Engineer: The target is a bacterial HIT domain-containing protein: MNDCIFCKIADKTIPSMTVYEDKNTLVFMDTAMDVDGHILVIPRVHAKNILDCDEETLSHLMSTVKKISRHLVNSCGYEGVNLLNASGESAGQSVGHFHIHIVPRKKGDNIDAWPHFNGAEHDTKEMFRKLVIK
The starting nanobody is: EVQLVESGGGLVQPGGSLTLSCAASGFTEPANIRAWYRQAPGKKRELVAGIFLTGATQYMDSVKGRFTISRDNAKNSVYLQMNSLRAEDTAVYYCAAIYISPSSWSAYWGQGTLVTVSS
How does it sit?

Analyst: All structures and outcomes here are computed, not measured. Numbering is sequential along each chain. Nanobody Ile33, Leu47, Phe52 and Gln58 surround target loop residue Pro15, while nanobody Tyr37 and Gln58 hydrogen-bond to that loop's backbone. CDR3 reaches target helix residues Ile5 and Lys8. This design is our reference until a candidate improves on it.

Engineer: Take Ile33Trp/Ile100Leu/Trp105Gln. Ile33 touches target Pro15, Ile100 target Ile5, and Trp105 target Asp3, Ile5, Lys8 and Ile14. Is the target held more firmly?

Analyst: No, far less firmly in the prediction. No reliable pose emerges, and the three substitutions' effects can't be separated.

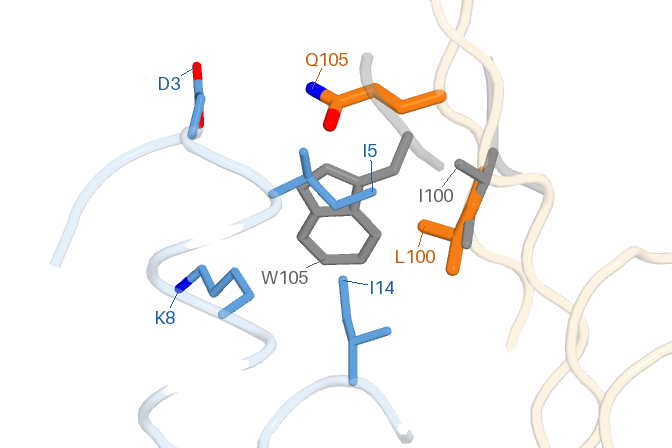
Trp105Gln/Ile100Leu overlaid on the earlier pose, with old side chains gray, new ones orange, and target Asp3, Ile5, Lys8 and Ile14 blue. Each close-up shows one of several predicted models, with close polar atoms joined by dashes; only those that persist from model to model count as bonds in the text.

Engineer: Thr54 in CDR2 has no lasting contact. Does Thr54Asn favor or disfavor complex formation?

Analyst: It is predicted to favor it, and becomes the reference. Asn54 grazes target Met17, while nanobody Gln58 stops packing against target Pro15. Neither clearly explains the gain.

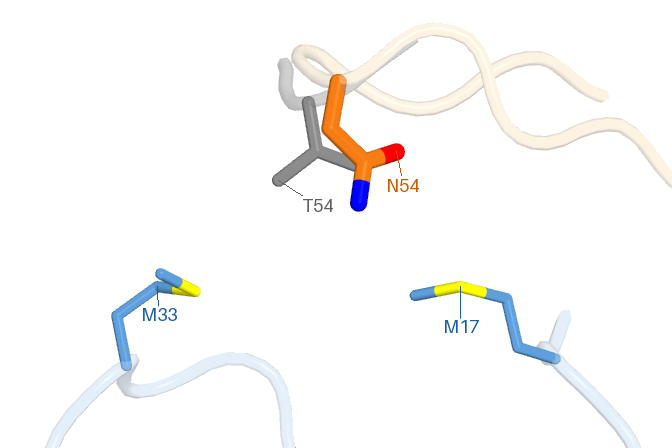
Thr54Asn with target Met17 and Met33.

Engineer: Phe52 covers target Pro15, Ser16 and Met17, Asn54 grazes that methionine, and Ile100 meets target Ile5. Is Phe52His/Asn54Met/Ile100Tyr harmful or helpful?

Analyst: Very harmful, as modelled, with no dependable pose. Polar histidine may suit the proline and methionine poorly, though it isn't tested alone.

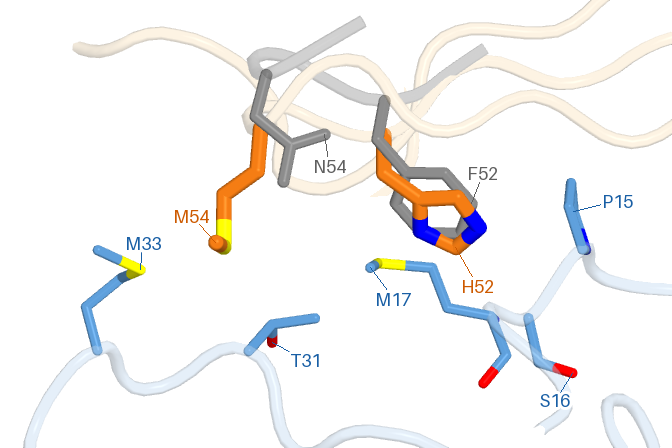
Phe52His/Asn54Met with target Pro15, Ser16 and Met17.

Engineer: Gln58 in CDR2 hydrogen-bonds to the backbone of target Ser16. I'm curious whether Gln58Leu tightens binding.

Analyst: No, predicted binding is much weaker. Leucine rests against target Pro15 and Ser16 without the hydrogen bond, and its shape may fit poorly there.

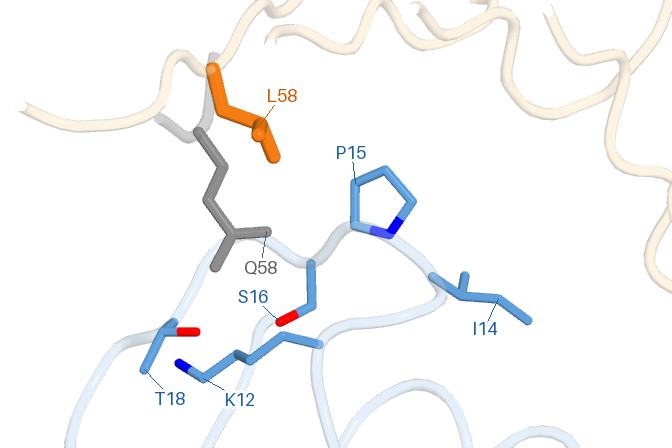
Gln58Leu with target Pro15 and Ser16.

Engineer: Trp105 in CDR3 lies against target Ile5, Lys8 and Ile14 and bonds to the backbone of target Asp3. Is complex formation favored by Trp105Ala?

Analyst: It is computed to be strongly disfavored, with no credible pose. A methyl group presumably can't cover the nonpolar surface that the ring does.

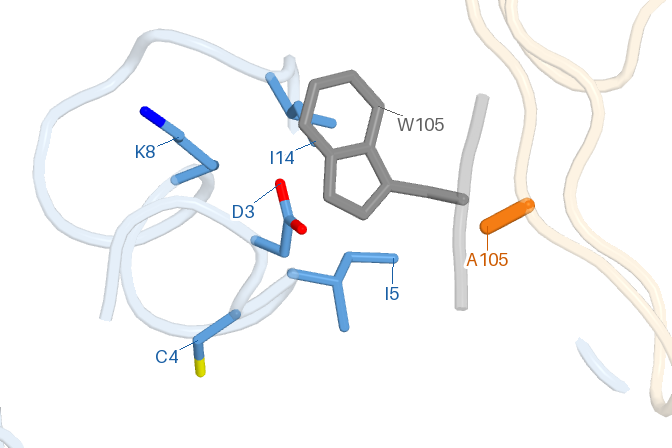
Trp105Ala overlaid on the earlier pose, with target Asp3, Ile5, Lys8 and Ile14.

Engineer: Back to Gln58 and its bond to target Ser16: does Gln58Val help or harm?

Analyst: Neither; the prediction is roughly neutral, and the reference keeps glutamine. Valine only brushes target Pro15 and Ser16. It also lacks the hydrogen bond, so that loss alone seems unlikely to explain leucine's result.

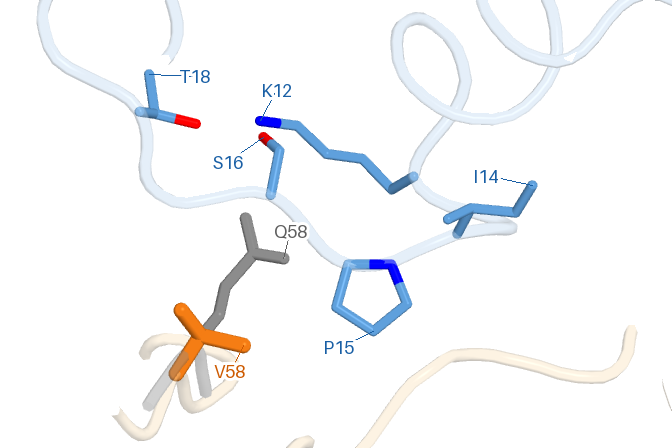
Gln58Val with target Pro15 and Ser16.

Engineer: Asn54 lightly touches target Met17. Does Asn54Asp leave the target more firmly bound?

Analyst: No, much less firmly, as modelled. The light touch persists, but nanobody Trp105 loses its bond to target Asp3. Aspartate resembles asparagine in shape, so its negative charge may be responsible.

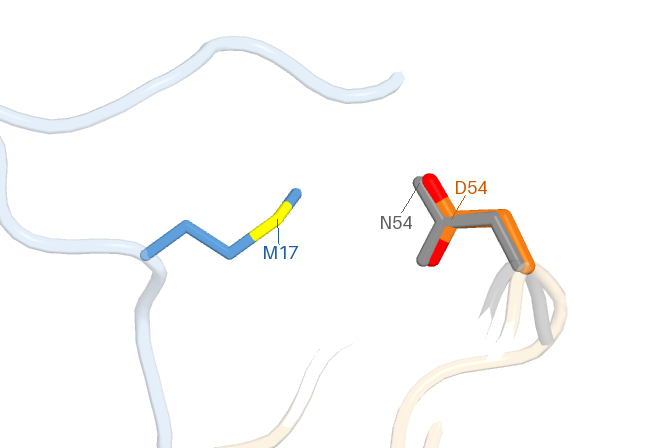
Asn54Asp with target Met17.

Engineer: In CDR3, Pro102 skims target Ser94 and Val95, and Ala107 has no stable contact. How does Pro102Arg/Ala107Met affect complex formation?

Analyst: Formation is predicted to be favored, and both substitutions enter the reference. Arg102 skims target Val95, and Met107 just reaches target Thr13 and Ile14. That added coverage may help, but neither substitution is isolated.

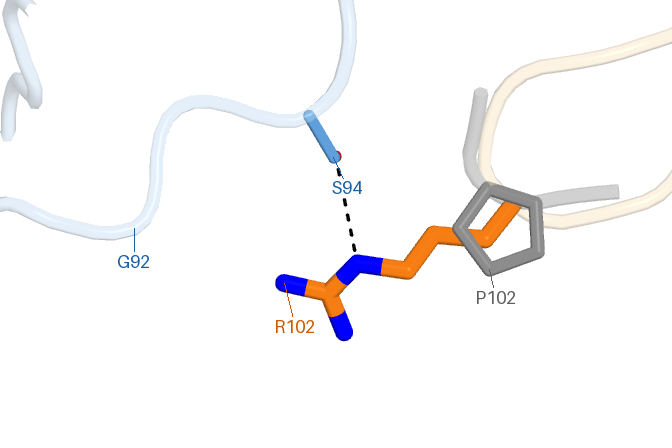
Pro102Arg with target Gly92 and Ser94.

Engineer: Ile33 in CDR1 sits against target Pro15, Ser103 against target Ser94 and Val95, and Ser104 grazes target Ile5. Is Ile33Leu/Ser103Thr/Ser104Ala helpful or harmful?

Analyst: Very harmful in the prediction. Leu33 keeps the proline contact, Thr103 only brushes target Ser94, and Ala104 loses touch. Looser CDR3 contact may outweigh new packing elsewhere against target Ile14, Pro15 and Thr31.

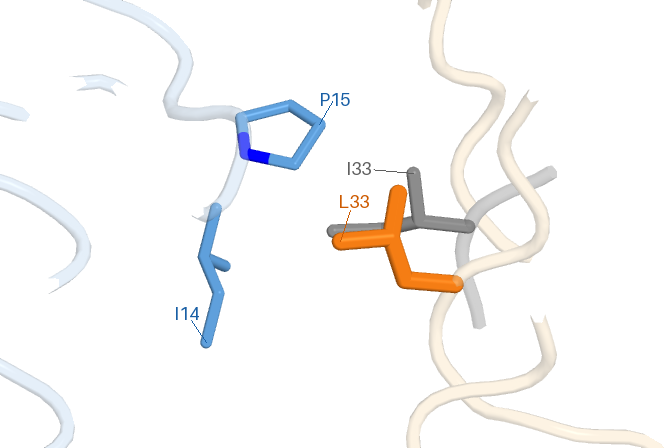
Ile33Leu with target Ile14 and Pro15.

Engineer: Ile33 and Phe52 share target Pro15, with Phe52 also covering target Ser16 and Met17. Does Ile33Thr/Phe52Met give a firmer hold?

Analyst: No, the computed hold is far weaker. Those contacts survive, and nanobody Gln58 and Ile98 gain packing, so the contacts don't explain it. Polar threonine and flexible methionine might enclose the proline less well.

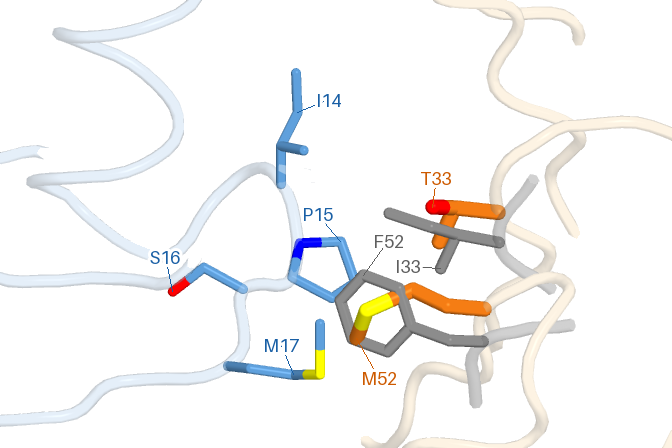
Ile33Thr/Phe52Met with target Ile14, Pro15, Ser16 and Met17.

Engineer: Gly50 grazes target Pro15, Phe52 spans target Pro15 to Met17, and Ser103 meets target Ser94 and Val95. Does Gly50Ala/Phe52Arg/Ser103Asn favor the complex?

Analyst: It is predicted to disfavor it strongly. Ala50 presses against target Pro15, but Arg52 trades the ring's packing for a hydrogen bond to that proline's backbone. Asn103 makes lighter contact, and nanobody Ala56 leaves target Met17. Lost nonpolar coverage is a plausible cause.

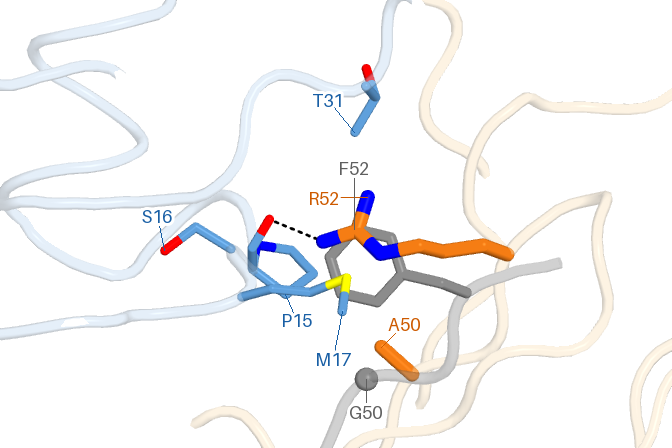
Gly50Ala/Phe52Arg with target Pro15, Ser16 and Met17.

Engineer: Phe52Trp/Ile98Asp changes that same ring and a CDR3 residue brushing target Pro15. Harmful or helpful?

Analyst: Very harmful, as computed, leaving no trustworthy pose. The larger ring may crowd the loop, or aspartate may bury a charge beside the proline.

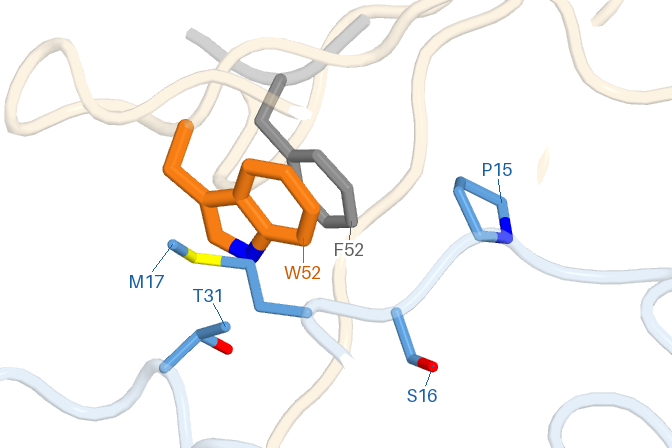
Phe52Trp with target Pro15, Ser16, Met17 and Thr31.

Engineer: Ala56 touches target Met17, Ile100 target Ile5, and Trp105 target Asp3, Ile5, Lys8 and Ile14. I'm curious whether Ala56Val/Ile100Leu/Trp105Tyr binds more firmly.

Analyst: Yes, more firmly in the prediction, making it the reference. Val56 stays against target Met17, and Leu100 skims target Ile5 and Ile14. Tyr105 keeps tryptophan's packing partners without its hydrogen bond, suggesting that ring coverage matters more than that bond. No single substitution can be credited.

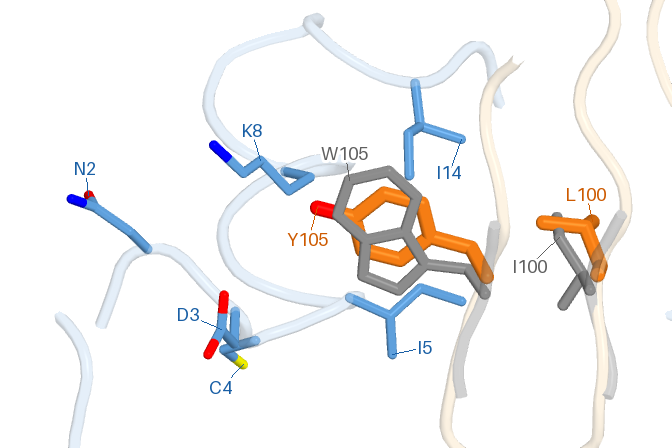
Ile100Leu/Trp105Tyr with target Asp3, Ile5, Lys8 and Ile14.

Engineer: Phe52 still lies across target Pro15, Ser16 and Met17. Is formation favored or disfavored by Phe52Ala?

Analyst: Heavily disfavored, as modelled, with no convincing pose. This substitution stands alone, so it supports the phenyl ring as an anchor on the loop.

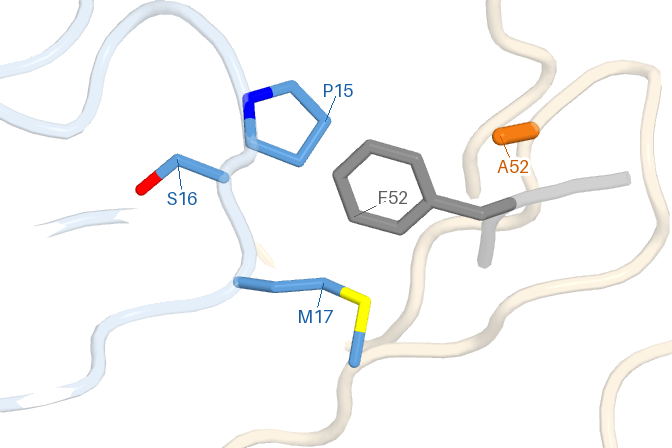
Phe52Ala with target Pro15, Ser16 and Met17.

Engineer: Ile33 meets target Pro15, Asn54 grazes target Met17, and Ser103 now skims target Ile5, Ser94 and Val95. Does Ile33Tyr/Asn54Trp/Ser103Trp help or harm?

Analyst: The predicted harm is large, and the pose is uncertain. Three bulky rings may be more than the interface can accommodate.

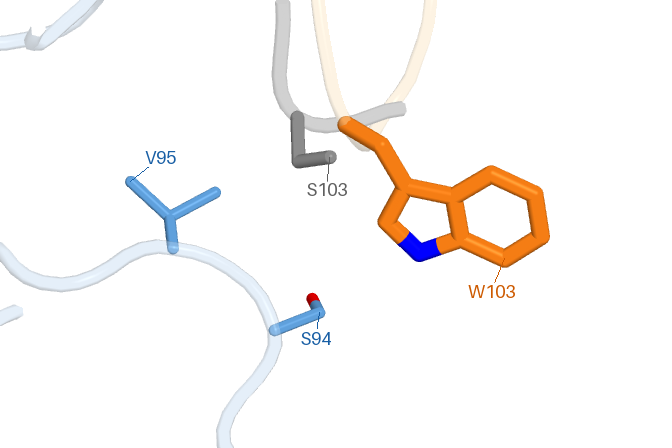
Ser103Trp with target Ser94 and Val95.

Engineer: Ile33 rests on target Pro15, while Ser104 and Met107 brush target Ile5 and Thr13, respectively. Is binding firmer with Ile33Trp/Ser104Asn/Met107Tyr?

Analyst: No, it is expected to be far weaker. As with the earlier aromatic substitutions at position 33, no reliable pose appears. Crowding at the proline is plausible, though each comes with other changes.

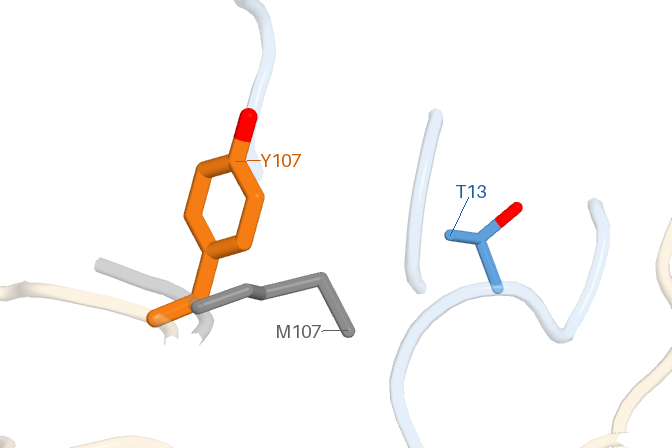
Met107Tyr overlaid on the earlier pose, with target Thr13.

Engineer: Leu100 grazes target Ile5 and Ile14, Tyr105 covers both plus target Lys8, and Met107 brushes target Thr13. Does Leu100Met/Tyr105Met/Met107Tyr favor formation?

Analyst: It disfavors it in the prediction. Met100 packs against both isoleucines, Met105 keeps tyrosine's partners, Tyr107 meets target Ile14, and nanobody Arg102 gains a salt bridge with target Asp30. These contacts don't explain the decline; perhaps a rigid ring suits position 105 better than a flexible chain.

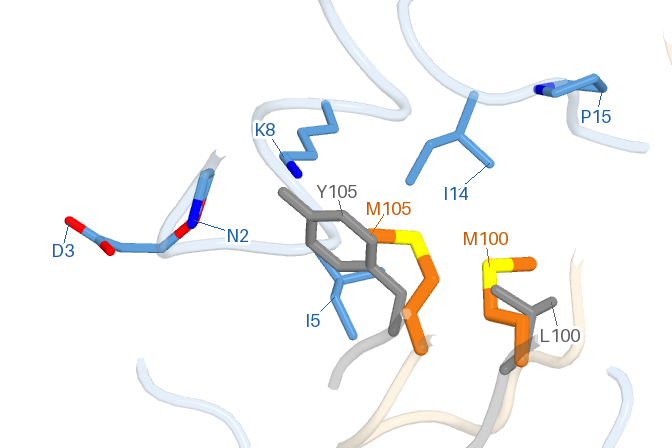
Leu100Met/Tyr105Met with target Ile5, Lys8 and Ile14.

Engineer: With Ile33 against target Pro15, is Ile33Met alone harmful or helpful?

Analyst: Harmful, as computed. Met33 reaches both target Ile14 and Pro15, and nanobody Ile98 gains packing against the proline. Isoleucine's compact, branched shape may matter more than extra reach.

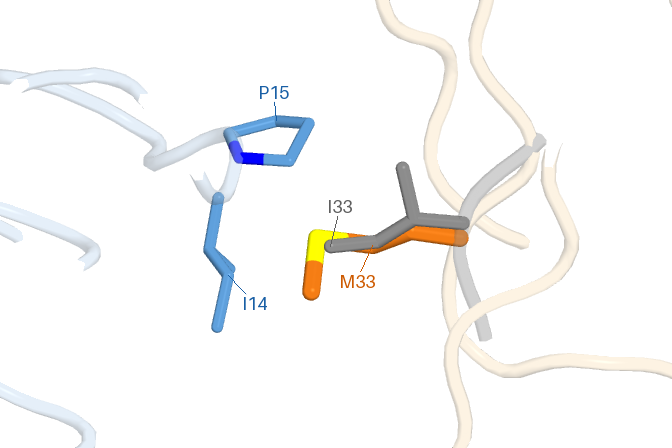
Ile33Met with target Ile14 and Pro15.

Engineer: Which design is best overall?

Analyst: The one carrying Thr54Asn/Ala56Val/Ile100Leu/Pro102Arg/Trp105Tyr/Ala107Met. It is predicted to bind far better than the start, with a confidently modelled interface. Its sequence is: EVQLVESGGGLVQPGGSLTLSCAASGFTEPANIRAWYRQAPGKKRELVAGIFLNGVTQYMDSVKGRFTISRDNAKNSVYLQMNSLRAEDTAVYYCAAIYLSRSSYSMYWGQGTLVTVSS

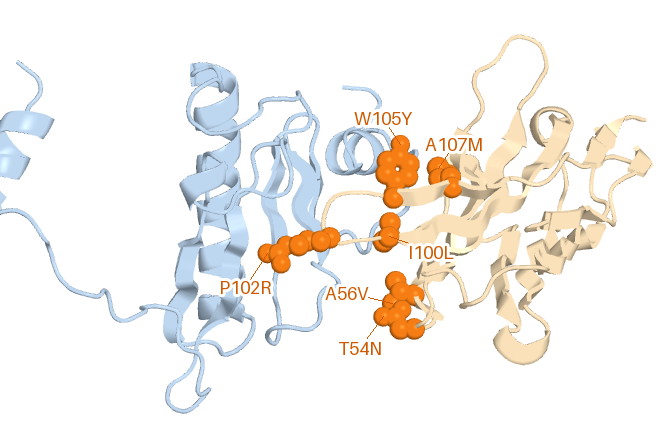
The final complex, with the target pale blue, the nanobody pale orange, and side chains that differ from the start as orange spheres.

Engineer: What does this target want from a binder?

Analyst: The predictions favor well-fitted nonpolar coverage of two patches. On the target's Pro15 to Met17 loop, they favor nanobody Ile33, Leu47 and especially Phe52, with a small hydrophobic residue such as valine at 56. Nanobody Tyr37 and Gln58 bond to the backbone of target Thr13 and Ser16, although valine does about as well at 58. Over target Ile5, Lys8 and Ile14, they favor an aromatic residue at nanobody position 105, either tyrosine or tryptophan. At the edge, they prefer nanobody Asn54.

They disfavor alanine at 52 or 105, aspartate at 54, leucine at 58 and methionine at 33, and probably bulky rings at 33 too. Extra contacts alone don't guarantee better predicted binding.